Variants of a minibinder against the mRNA interferase MazF

The target was the mRNA interferase MazF from the Bacteroidota/Chlorobiota group: MTKGKIILVPFPFDDFSGAKVRPAVCLTNEIGFYNHVVIAFISSQLPPSLEPTDVLIEKKSKDFKPTGLSVDSVIKLHKIVTIPKNLIKRQLGFLSTMQQTEIDKKLKILFDL

The starting minibinder had 73 residues: SSSKEIEKALEKIYEINMKYNEKFAKEFSKKYGVPLEKLLGNYEPEDEDSEEAKELMRLRMEALELAEKEAKQ

All structures and binding changes described here were computed for each variant, not measured.

The first variant carried E5F in the binder's first helix, where the glutamate lay against target L113. With this mutation, the binder was predicted to bind far worse than the parent sequence, which was retained. The variant could not be placed on the target with confidence, so no contacts explained the loss.

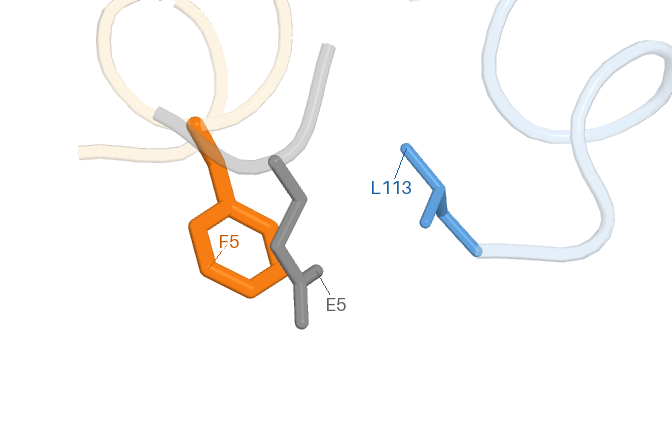
E5F beside target L113, with the old side chain in gray, the new one in orange and the target residue in blue. The close-ups each come from a single predicted structure, whose polar contacts are dashed; the text goes by what most predictions agree on, which may be fewer bonds.

E44M replaced a binder loop glutamate that rested on target L87. The computed verdict was neutral, and the mutation was not kept. The methionine found no stable contact, and binder N17 lost its hydrogen bond to the backbone of target T82, apparently at little cost.

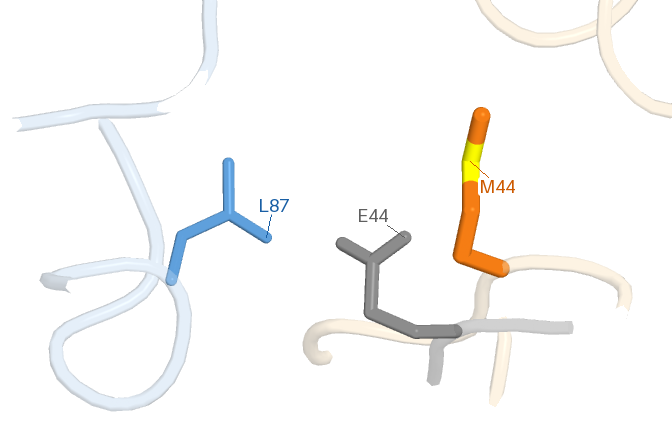
E44M with target L87.

E62K reversed a charge in the binder's third helix, at a position with no lasting target contact. Predicted binding afterward was about the same, and E62 stayed. The lysine did not engage the target either, which probably explained the indifference to charge.

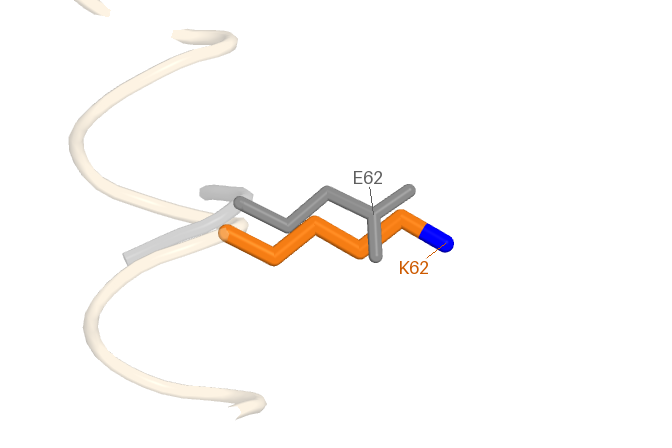
E62K, with no target residue near enough to show.

L64S, also in the third helix, replaced a leucine that packed against target F11 and V81. Applied to this binder, it was predicted to be highly beneficial, and the variant became the parent sequence. The serine still touched V81 and formed a hydrogen bond to the backbone of target T82. Binder E48 gained a salt bridge with target K89, and binder R60 settled against target P84. Meanwhile, binder E5 and M61 left target L113 and P12, respectively, and binder N17 lost its bond to the T82 backbone. A small hydroxyl side chain can satisfy exposed backbone groups on a strand, as leucine cannot, and it may have let the helix seat more closely.

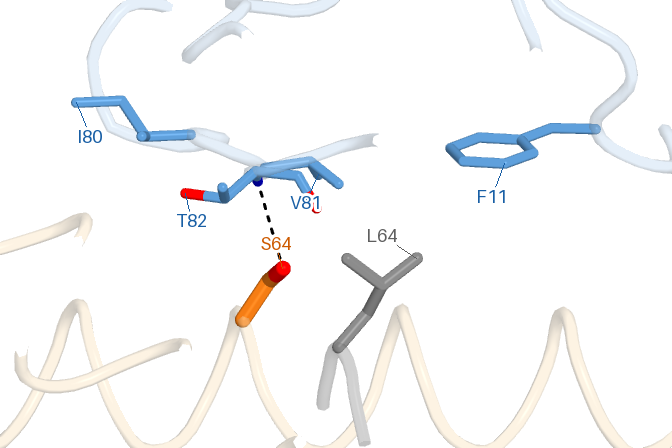
L64S with target F11, I80, V81 and T82.

E44I returned to the loop glutamate that touched target L87. Modeling suggested that the binder gained affinity, and the mutation was carried forward. The isoleucine packed against both N86 and L87 of the target. Binder G41 gained a backbone hydrogen bond to target H36, while binder L40 lost contact with target Y34. Since methionine had not helped, albeit in an earlier parent, the compact, branched shape probably mattered beyond hydrophobicity alone.

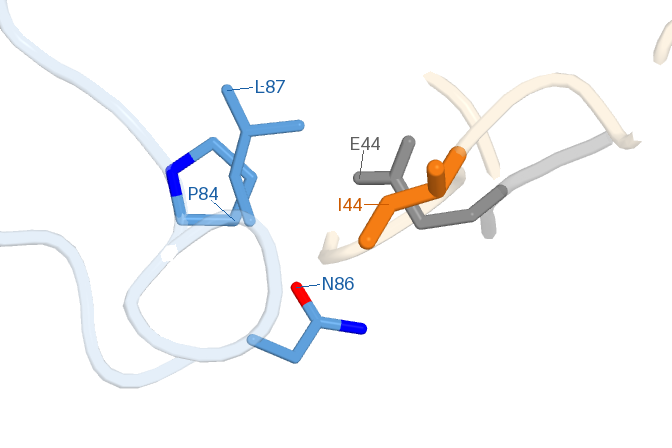
E44I with target P84, N86 and L87.

G41Q added a side chain to the loop glycine whose backbone bonded to target H36. Carrying it, the binder was expected to bind far worse than the parent sequence, so glycine stayed. The glutamine lay against target Y34, but the bond to H36 was gone, as was a hydrogen bond that binder N17 made to target T82 in the parent. The loop may have needed a backbone shape or close approach that glycine most easily allows.

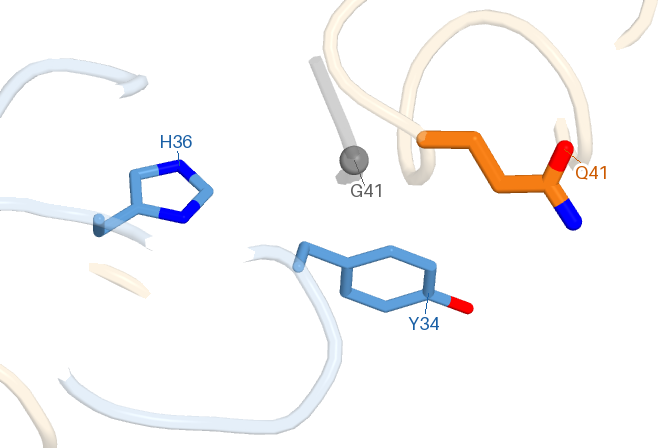
G41Q with target Y34 and H36.

N17F replaced the first-helix asparagine that touched and hydrogen-bonded to target T82. The predicted effect was neutral, and the variant was set aside. The phenylalanine packed against target H36 and T82. Binder Y14 reached target G32, binder M18 and L40 met target Y34, and target H36 lost its contact with M18 and its bond to binder G41. The new packing plausibly offset the lost hydrogen bonds.

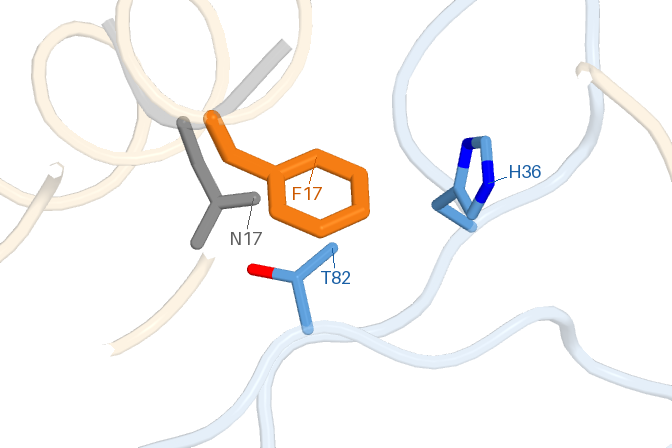
N17F with target H36 and T82.

N17D put a negative charge on that same partner of target T82. Modeled binding after the mutation was essentially unchanged, and N17 remained. Aspartate preserved both the hydrogen bond and the packing, and binder E48 gained packing against target K89. With amide, acid and aromatic side chains faring alike, position 17 appeared tolerant.

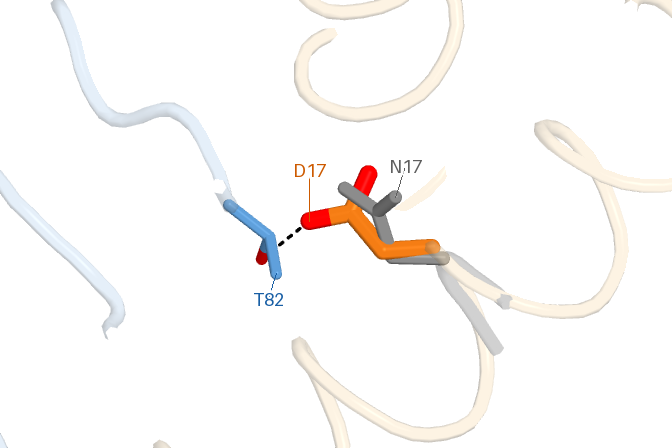
N17D with target T82.

G41M placed a nonpolar side chain on the loop glycine bonded to target H36. In this binder it was predicted to be highly detrimental, and it was dropped. Like glutamine, methionine touched target Y34 while the bonds to target H36 and from binder N17 to target T82 disappeared. Binder R60 also left target P84. Similar losses with polar and nonpolar replacements suggested that the loop could not accommodate a long side chain here.

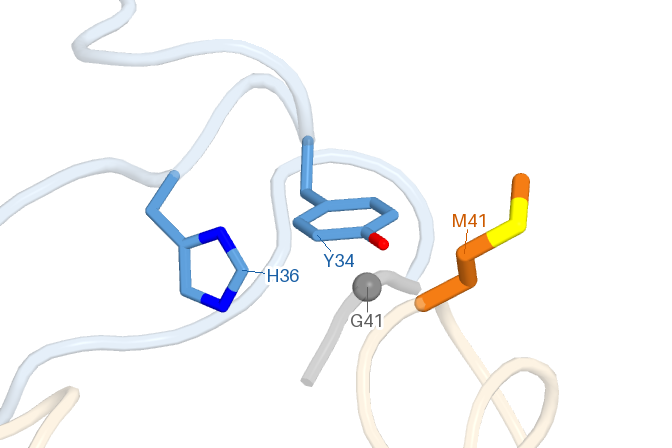
G41M with target Y34 and H36.

E37V changed a glutamate in the binder's second helix that only grazed target Y34. Modeling suggested a large loss of affinity, and the parent sequence stood. Valine packed against Y34 and binder M61 reached target F13, but the hydrogen bonds from binder N17 to target T82 and from binder G41 to target H36 were lost. Valine may have displaced the neighboring loop. N17F had given up the same bonds without a predicted penalty, however, so they were at most a partial explanation.

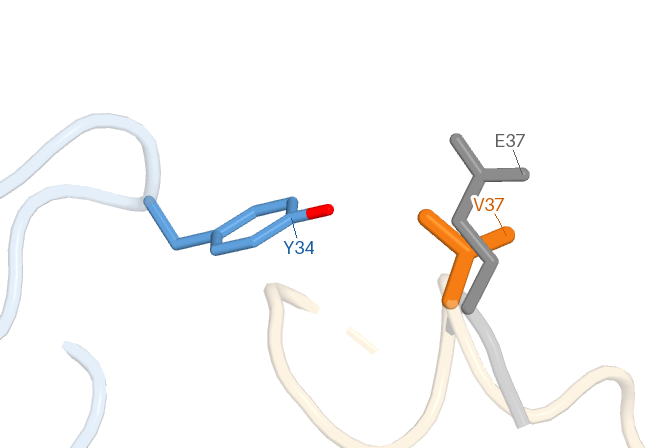
E37V with target Y34.

E7Q removed a first-helix charge that had no consistent contact with the target. Carrying it, the binder was predicted to bind like the parent sequence, which stayed in place. The glutamine also made no stable contact, and the loss of packing between binder N42 and target N86 seemed to matter little.

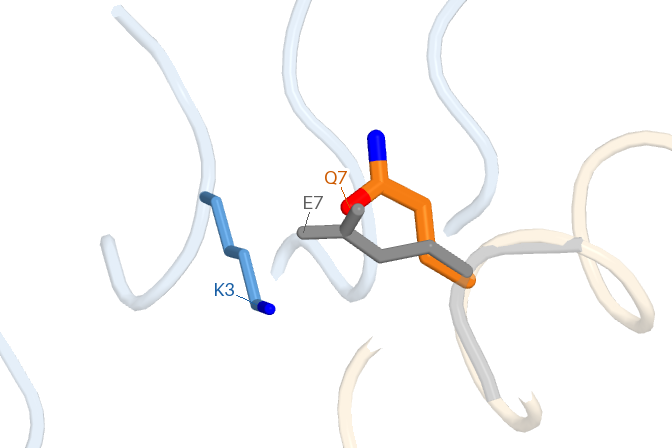
E7Q with target K3.

M61S shortened a third-helix methionine that rested on target V81. The computed verdict was strongly unfavorable, and methionine was retained. The serine merely brushed target F11. It probably left a hydrophobic patch uncovered and, unlike the serine at binder position 64, made no hydrogen bond to the target in return.

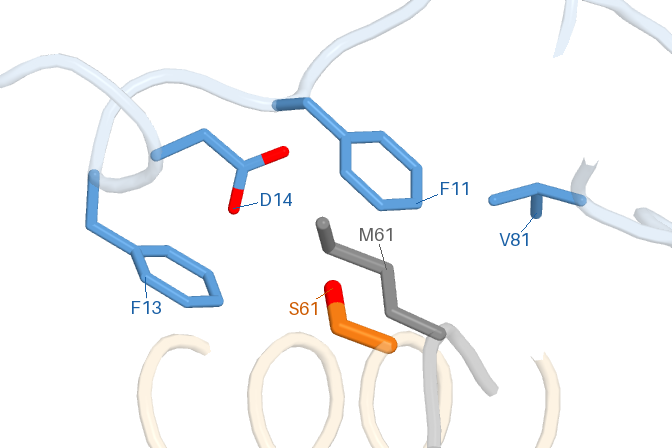
M61S with target F11, F13, D14 and V81.

R60V replaced the adjacent binder arginine, which lay against target P84. Predicted binding after this mutation was far weaker, and it was not kept. Valine made only glancing contact with target V81, T82 and I83. Binder L40 regained target Y34, but binder Y14 and N42 stopped packing against target T82 and N86, respectively, and binder G41 lost its bond to target H36. The arginine's long reach likely helped to position the wider interface.

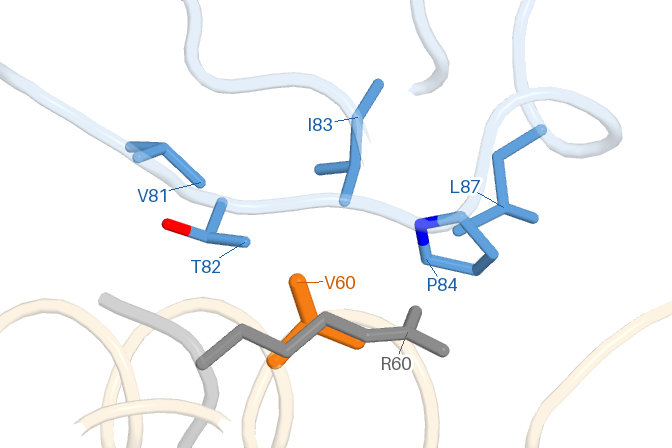
R60V with target V81, T82, I83, P84 and L87.

M61F put an aromatic ring in place of the methionine on target V81. Applied to this binder, it was predicted to be neutral and was not adopted. The phenylalanine contacted target F11, F13, F41 and V81, and binder E68 met target H78. Taken with M61S, this suggested that the site needed hydrophobic bulk, and that methionine already supplied enough.

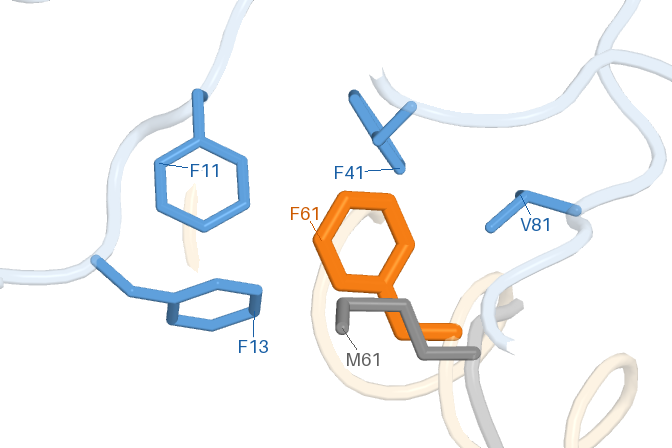
M61F with target F11, F13, F41 and V81.

N21F changed a first-helix asparagine that had no stable target contact. Modeling suggested that the binder gained affinity, and the variant became the parent sequence. The phenylalanine had no stable target contact either, so the contacts did not explain the gain. Better packing within the binder was one possibility.

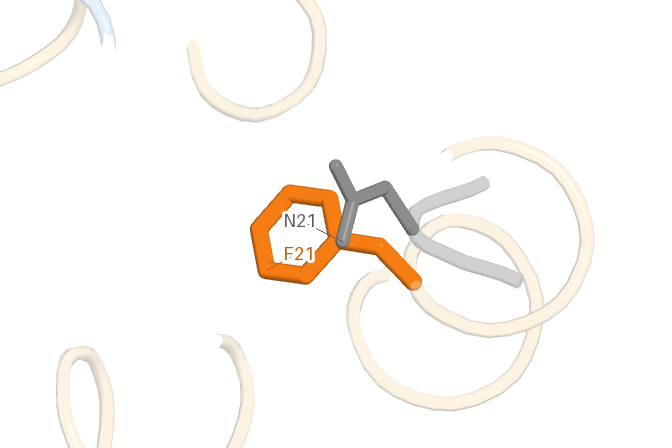
N21F, with no target residue near enough to show.

K54R exchanged one basic residue for another in the third helix, where the lysine lay across target P12 and F13. Carrying it, the binder was expected to bind like the parent sequence, and lysine stayed. Arginine kept both contacts, and binder K72 came to touch target L110. Either long side chain could probably offer the same nonpolar stem to these rings.

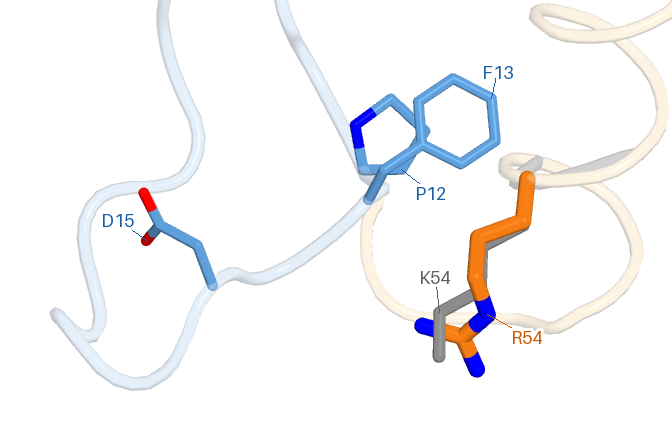
K54R with target P12, F13 and D15.

N42D altered a binder loop asparagine that packed against target N86 and made a backbone hydrogen bond to it. The predicted verdict was neutral, and the mutation was left out. Aspartate lost the packing but kept the bond, while binder K72 touched target L110. A bond made through the backbone likely depended little on this side-chain difference.

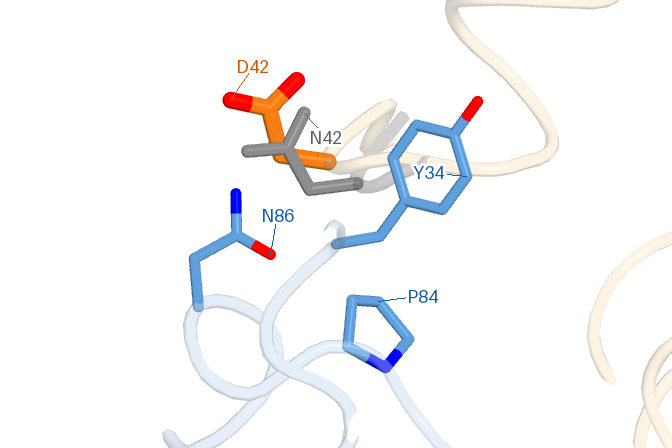
N42D with target Y34, P84 and N86.

The best design overall carried N21F/E44I/L64S and was predicted to bind far better than the start, with a confidently modeled interface. Its sequence was: SSSKEIEKALEKIYEINMKYFEKFAKEFSKKYGVPLEKLLGNYIPEDEDSEEAKELMRLRMEASELAEKEAKQ

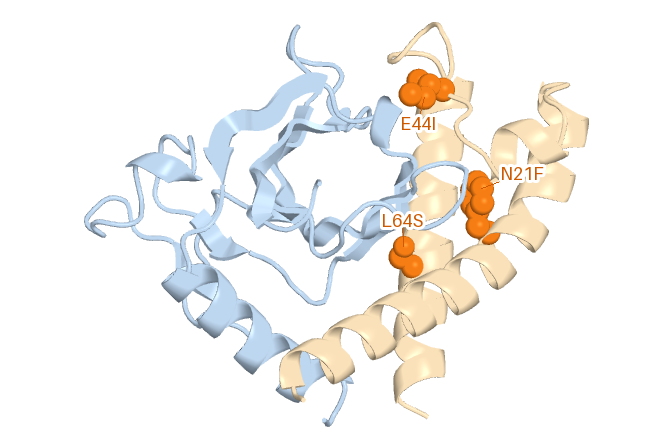
The final complex, with the target in pale blue, the binder in pale orange and the side chains of N21F/E44I/L64S as orange spheres.

Against this target, the predictions favored hydrophobic packing combined with backbone hydrogen bonds. In the final model, binder I6, A9, L10 and I13 covered the surface around target L27, L107 and F111, while binder Y14, M18, L40 and G41 gathered at target H36. Binder K54, M57 and R58 lay over the target loop containing P12 and F13, and binder E48 and D49 formed salt bridges with target K89 and K20, respectively.

Among the binder positions varied, the predictions favored a small hydrogen-bonding residue at 64, facing the backbone of target I80 and T82, and a branched hydrophobic residue at 44, against target N86 and L87. They also favored glycine at 41, the long arginine at 60, a large nonpolar side chain at 61 and, for unclear reasons, phenylalanine at 21. They disfavored long side chains at 41, short ones at 60 or 61, valine at 37 and phenylalanine at 5. Extra contact with target Y34 never came with a predicted gain.